# Side-chain swaps in a nanobody against Bacillus Hfq

Target, the RNA chaperone Hfq from Bacillus: MYYKLDFLLQYLDHKQMPCKFVMQGGKVVKGIVDGRDEYTIYVQTEEQTHCLFKGSIMDIIPAEKLQSK

Starting nanobody, numbered sequentially: QVQLQESGGGLVQAGGSLRLSCAASGRISSFAQLGWYRQAPGKERELVATIRSNGRTNYADSVRGRFTIARDNAKNTVYLQMNSLNPEDTAVYYCNALKVRAAALERYDYWGQGTQVTVSS

Predicted starting complex, target first:
């Protein structure tokens, strides 16, 4: 059974939604979800793909309001 | 601004095939995703097929195995090959291109005017 985070990640990937990934320590990565596994999210930035550990992400801020409303 | 021009729609008998084309005014290699959507009378516009810049495709369950999306970057065109058509495929089909500028947090959809596909029984 998938949790609500996994459903959000699936939606963001499907929409190719640009997001801010607010990292532990305050750094921000701007990119698109382009895959994931149990512990990581692969984020495509304009430069390269980043592998972000889920445990280090404090917030995910999509560029647009989510269409669930 | 990006302009999308669909062609290839028309009337076809059930079991037949059609190939839709969508020519883009911009380089299609610069889009994050290209796709086809459709809208039947009285229904919401729904996804039919998408293709990403990395080649990953996605299909609605109702068309999987019958429709194939493809792109030709040299001709700046995206195609939808539709086989084994049935009357439930009758709809206006729209070409879609998604541009994403991740550093700017910008996402833009561009749409064609649509082409009618009618499948008679």
């Amino acid at each position: 059974m998938y949790y609500k985070l996994d459903f959000l990640l699936q939606y963001l990937d499907h929409k190719q939604m640009p997001c801010k990934f607010v990292m532990q320590g305050g750094k921000v990565v701007k990119g698109i979800v382009d895959g994931r596994d149990e512990y990581t999210i692969y984020v495509q930035t304009e430069e390269q793909t980043h592998c972000l550990f889920k445990g280090s992400i404090m917030d995910i801020i999509p560029a647009e309001k989510l269409q669930s409303k | 601004q990006v302009q999308l021009q669909e062609s290839g729609g028309g009337l076809v008998q059930a079991g037949g095939s059609l190939r839709l084309s969508c020519a883009a005014s911009g380089r299609i290699s610069s889009f994050a995703q290209l796709g086809w959507y459709r809208q039947a009378p009285g229904k919401e516009r729904e996804l039919v097929a998408t293709i990403r810049s990395n080649g990953r495709t996605n299909y609605a369950d109702s068309v999987r195995g019958r429709f194939t999306i493809a792109r030709d970057n040299a001709k700046n065109t995206v195609y939808l090959q539709m086989n084994s058509l049935n009357p439930e495929d009758t709809a206006v089909y729209y070409c879609n291109a998604l541009k994403v500028r991740a550093a700017a947090l910008e996402r833009y959809d561009y749409w064609g005017q649509g082409t009618q596909v009618t499948v008679s029984s």

All structures and effects on binding described here were computed, and none was tested by experiment.

## Design 1: L105F

L105F was predicted to be unfavorable for binding, so the starting nanobody remained the current lead. In the binder's CDR3 loop, L105 had rested against target P18, C19, K20 and K30. With phenylalanine, the nanobody could not be placed reliably. A rigid ring may fit this patch less well than a branched aliphatic chain.

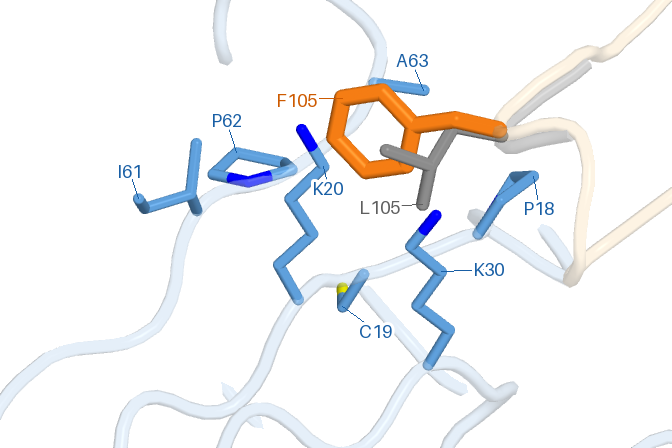
L105F near target P18, C19, K20 and K30, with the old side chain gray, the new one orange and target residues blue. Here and below, any dashes link polar atoms that lie close in one sampled model; the text goes by what most predictions agree on, which may be fewer bonds.

## Design 2: V100I/A103N

The model suggested that V100I/A103N had little effect on recognition of the target, and the pair was not kept. In CDR3, I100 covered target P18 and I32 as valine had. N103 preserved the backbone hydrogen bonds to target K30 and E46 and added a side-chain bond to E46. Elsewhere, binder N54 gained a hydrogen bond to target D34, while binder R107 lost contact with target M17.

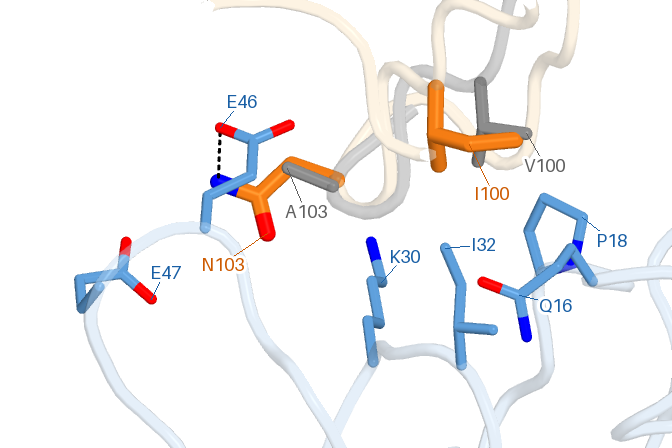
V100I/A103N with target P18, K30, I32 and E46.

## Design 3: R52L/R101E

R52L/R101E probably impaired binding severely, according to the model, and was dropped. In CDR2, R52 had formed a salt bridge with target D13, bonded to its backbone and leaned on target Q16. R101 in CDR3 had only grazed target E46. No dependable complex emerged. Losing the salt bridge or placing a negative charge near E46 could each have contributed.

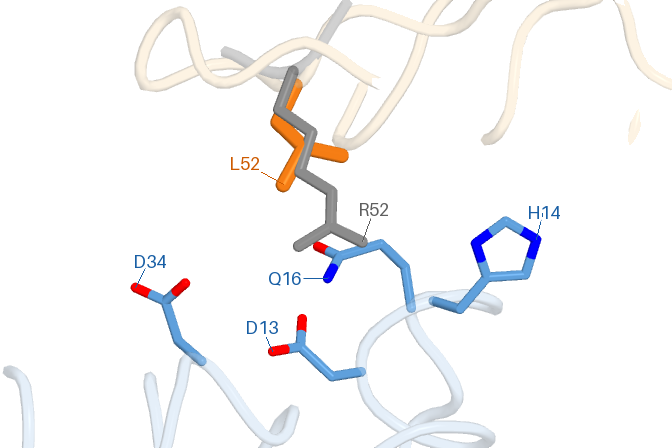
R52L beside target D13, H14, Q16 and D34.

## Design 4: R52E/A103P

For R52E/A103P, predicted affinity fell far below that of the current lead, which stayed in place. The model found no convincing bound arrangement. Glutamate at binder position 52 would face the acidic target D13 with a like charge. Proline at 103 would remove an amide hydrogen and constrain a backbone that had bonded to target K30 and E46. The two effects could not be separated.

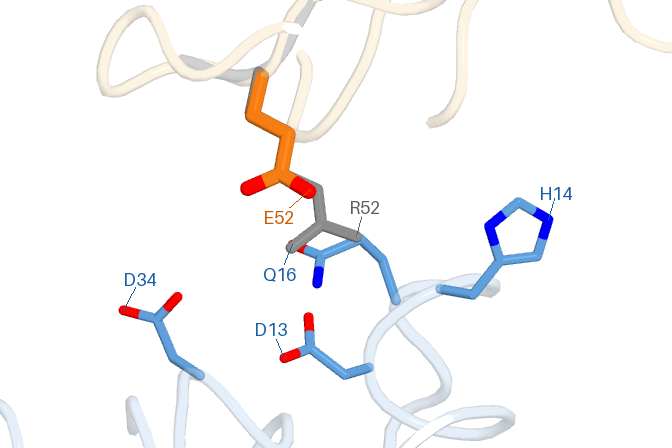
R52E laid onto the earlier design's pose, near target D13, Q16 and D34.

## Design 5: A102V/L105S

Taken as a pair, A102V/L105S appeared to disfavor binding in the model and was set aside. In CDR3, V102 traded alanine's backbone hydrogen bond to target E46 for packing against target K30, I32 and E46, while binder A103 stopped packing against E46. The small, polar S105 merely brushed target P18, K20 and A63. Losing leucine's nonpolar surface may have outweighed any gain at 102.

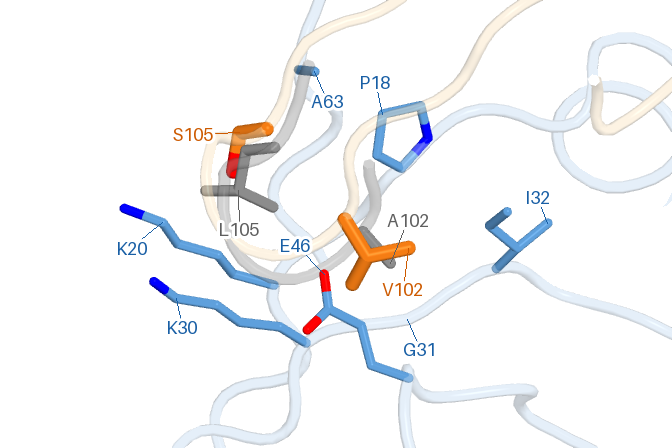
A102V/L105S with target P18, K20, K30, I32 and E46.

## Design 6: R52N/L98K

The model indicated that R52N/L98K strengthened the interface, and this design became the current lead. N52 gave up arginine's bonds to target D13 and kept only glancing contacts. In CDR3, K98 lay along target K15 and Q16, where leucine had reached only Q16. Lysine's long, flexible chain may suit this polar helix end.

Elsewhere, binder Q33 met target Q16, binder N54 hydrogen-bonded to target D34, and binder R107 formed a salt bridge with target E64. This comparison alone could not divide the credit between the swaps.

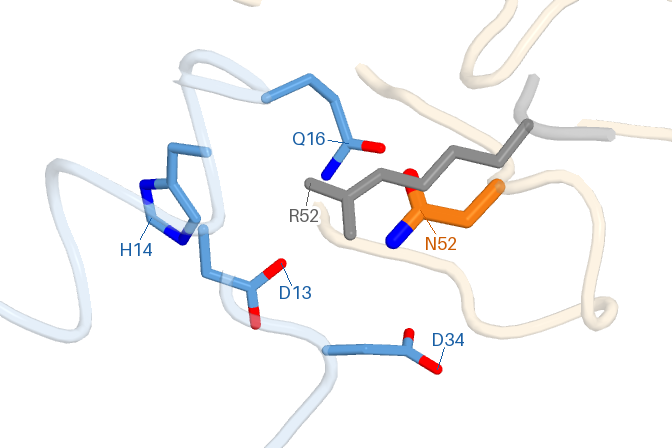
R52N beside target D13, H14, Q16 and D34.

## Design 7: N52T/R107F

N52T/R107F was predicted to be highly unfavorable for binding and was discarded. Binder N52 had made little contact, but R107 in CDR3 had bonded to the backbone of target K15, rested on P18 and paired with E64. Phenylalanine can supply neither polar interaction, which makes it the likelier cause. However, the variant had no trustworthy placement, and threonine may also have mattered.

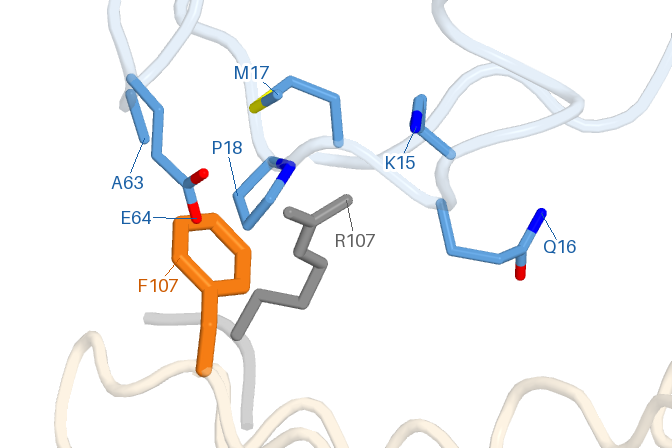
R107F laid onto the earlier design's pose, near target K15, P18 and E64.

## Design 8: V100T

The model suggested that V100T hindered recognition of the target, so valine stayed. Binder V100 had touched target Q16, P18 and I32. Threonine lost P18, and binder R107 lost its bond to the target K15 backbone, although binder A102 gained contact with target G31. Because threonine resembles valine in shape but replaces a methyl with a hydroxyl, this site appeared to prefer a nonpolar surface.

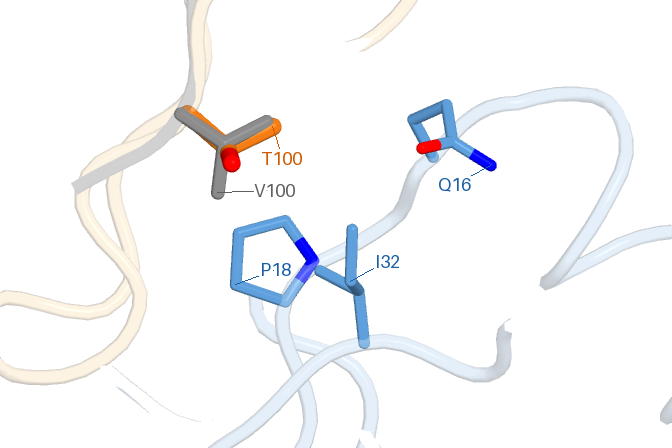
V100T with target Q16, P18 and I32.

## Design 9: V100Y/L105Y

V100Y/L105Y probably impaired binding greatly, by the model's estimate, and was not carried forward. Binder V100 and L105 had both contacted target P18, and with tyrosines in their place no credible complex formed. The large rings may have crowded that surface, in keeping with the result for L105F.

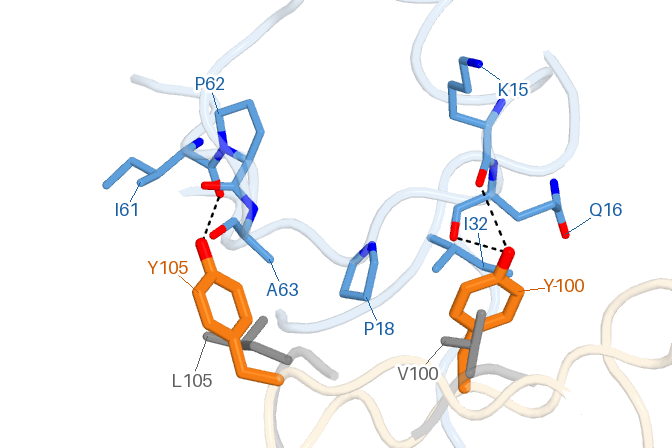
V100Y/L105Y near target Q16, P18, I32 and A63.

## Design 10: A102N

For A102N, computed affinity fell relative to the current lead, and the swap was rejected. Binder N102 kept the backbone bond to target E46, packed against G31 and E46, and hydrogen-bonded to the Q44 backbone. Binder S53 also gained a bond to target Q44. These added contacts did not explain the decline, though stripping water from the amide may have cost more than they returned.

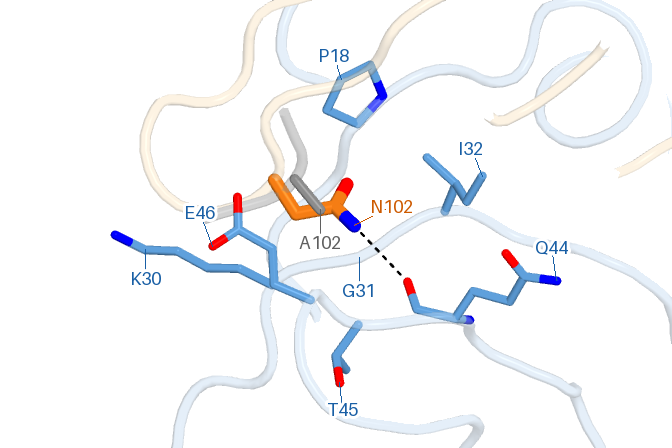
A102N with target G31, Q44, T45 and E46.

## Design 11: A102I

Taken on its own, A102I appeared to favor binding in the model, and it joined the current lead. Isoleucine gave up alanine's backbone bond to target E46 but spread across target K30, G31, I32, T45 and E46. A branched hydrocarbon probably suited this strand and its neighboring loop by burying surface without burying a polar side chain.

Binder A103 regained a backbone bond to target K30, and binder R107 settled against target E64. In exchange, the packing of A103 against target E46 and of binder L105 against target C19 was lost.

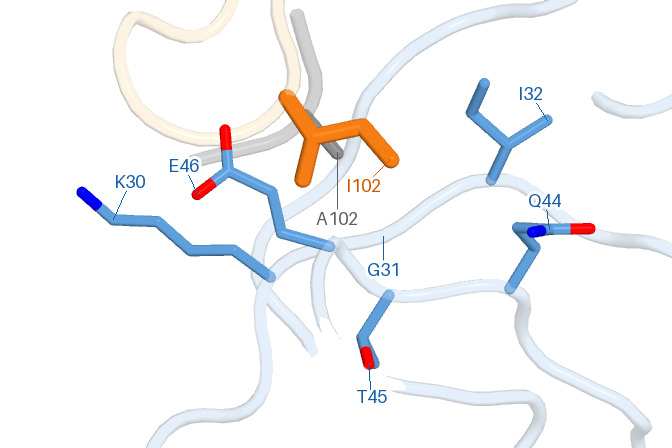
A102I with target K30, G31, I32, T45 and E46.

## Design 12: L105V

The model indicated that L105V weakened the interface, so leucine was retained. Valine still touched target P18, K20 and K30 and added C19 and A63. However, binder K98 and V100 both lost target Q16, and binder I102 lost target G31. The shorter side chain may have reached its patch only by shifting the rest of CDR3.

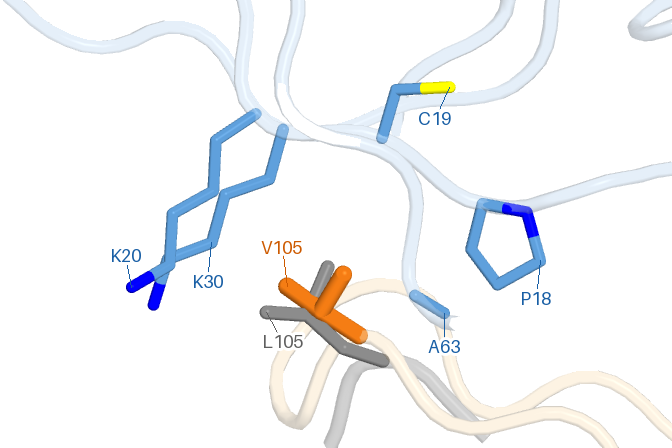
L105V with target P18, C19, K20, K30 and A63.

## Design 13: N52R

N52R was predicted to be unfavorable for binding, and asparagine stayed. Where N52 had only skimmed the target, arginine formed salt bridges with D13 and D34, bonded to the D13 backbone and lay against Q16. Yet binder N54 lost its bond to target D34, and binder K98 lost target K15. This isolated reversal supported asparagine in this background, perhaps because it left room for other residues to engage.

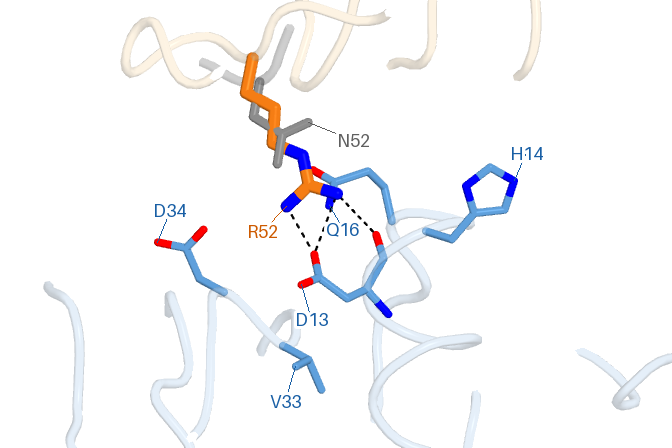
N52R beside target D13, Q16 and D34.

## Design 14: V100L/I102N

The model suggested that V100L/I102N greatly hindered recognition of the target, leaving the current lead unchanged. Binder V100 and I102 had together covered a surface running from target P18 across I32 to E46, and the variant could not be positioned with confidence. Asparagine at 102 had already fared poorly, while leucine's different branching at 100 may have added a mismatch in shape.

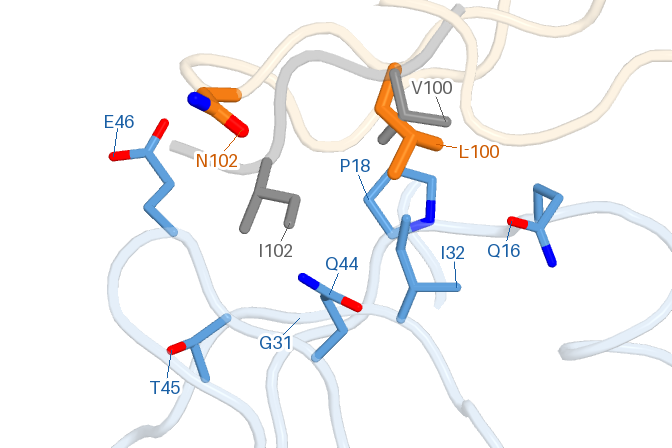
V100L/I102N laid onto the earlier design's pose, near target P18, G31, I32 and E46.

## Design 15: I102S/A103Y

I102S/A103Y probably impaired binding sharply, as modeled, and was dropped. S102 recovered the backbone bond to target E46 but, of isoleucine's packing partners, kept only G31. Y103 retained its backbone bonds and lay against target E46 and E47. Binder N52 bonded to target D34 and binder L105 regained target C19, while binder R107 lost packing against target E64. The gains may have been too small to replace isoleucine's coverage, although tyrosine could also have carried a cost.

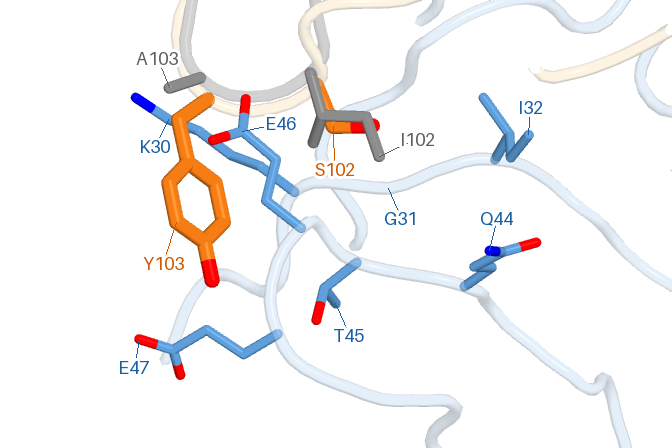
I102S/A103Y with target K30, G31, I32, E46 and E47.

## Design 16: A32T/V100K

For A32T/V100K, expected affinity fell steeply relative to the current lead, and neither swap was kept. A32 in the binder's CDR1 had touched target Q16, and binder V100 had covered target Q16, P18 and I32. No reliable complex was obtained. A charged lysine would plausibly suit P18 and I32 poorly, consistent with V100T, but added bulk at binder position 32 could not be excluded as a cause.

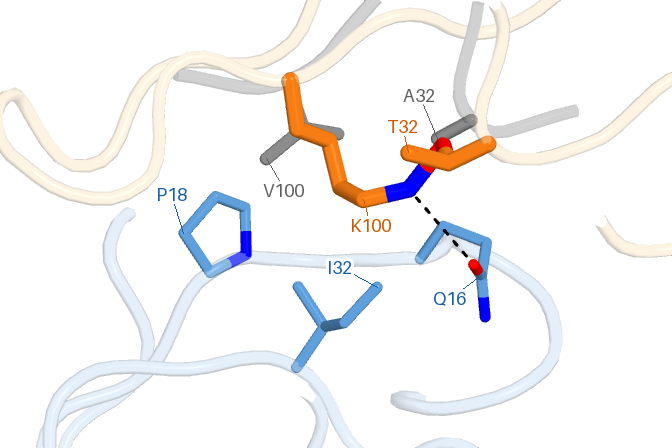
A32T/V100K near target Q16, P18 and I32.

## Design 17: F31L/D109E

Taken together, F31L/D109E appeared to favor binding in the model, and this design became the current lead. Neither binder position, 31 in CDR1 or 109 in CDR3, touched the target consistently before or after. The only new feature was binder R107 approaching the like charge of target K15, so the contacts did not explain the gain. An indirect effect on loop shape was possible.

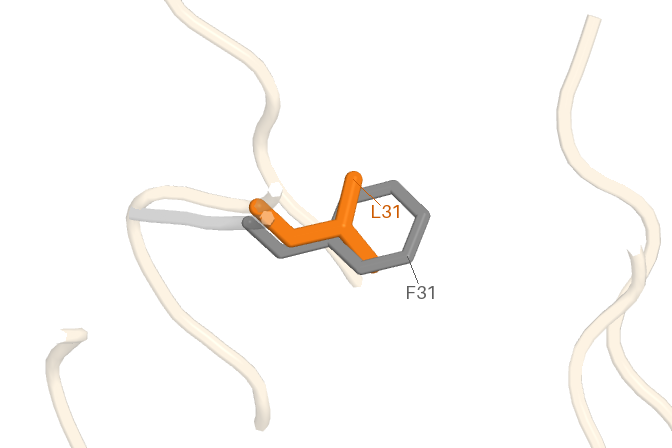
F31L, with no target residue close enough to be drawn.

## The resulting nanobody: F31L/R52N/L98K/A102I/D109E

Design 17 was the best overall, with a confidently modeled interface and predicted binding far better than that of the starting nanobody.

Its sequence: QVQLQESGGGLVQAGGSLRLSCAASGRISSLAQLGWYRQAPGKERELVATINSNGRTNYADSVRGRFTIARDNAKNTVYLQMNSLNPEDTAVYYCNAKKVRIAALERYEYWGQGTQVTVSS

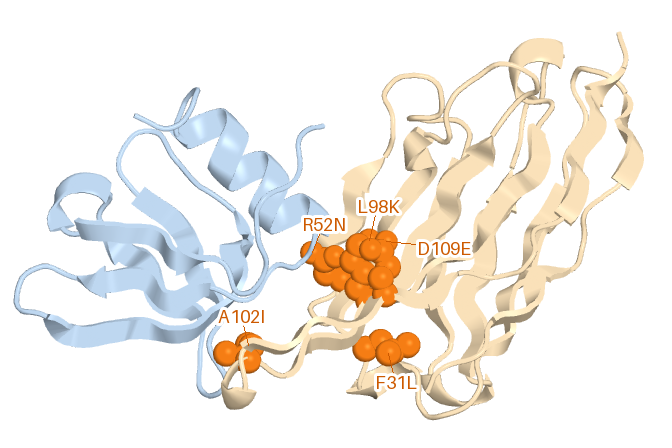
The whole final complex, with the target pale blue, the binder pale orange and side chains that differ from the start as orange spheres.

## What Hfq wanted from a binder

The predictions favored a CDR3 with closely fitting aliphatic side chains: V100 against target Q16, P18 and I32, I102 across target K30 to I32, T45 and E46, and L105 against target P18, K20 and K30. Isoleucine at 100 was tolerated alongside A103N.

Polar contacts surrounded this core. The binder's A103 backbone bonded to target K30 and E46, its R107 linked the target K15 backbone with E64, and its K98 lay along target K15 and Q16. In CDR2, asparagine was preferred to arginine at 52, while N54 bonded to target D34 and binder R56 paired with target D13 and D34. Binder Q33 and framework Y37 added packing against target Q16 and H14, respectively. Binder L31 and E109 were favored as a pair, for reasons that remained unclear.

The predictions argued against polar side chains at 100 and 102, and against either aromatic or smaller residues at 105. Paired swaps also counseled caution about acidic residues at 52 or 101, proline at 103 and removing R107. Extra hydrogen bonds or salt bridges at one position did not ensure better predicted binding, so each swap was best judged across the whole interface.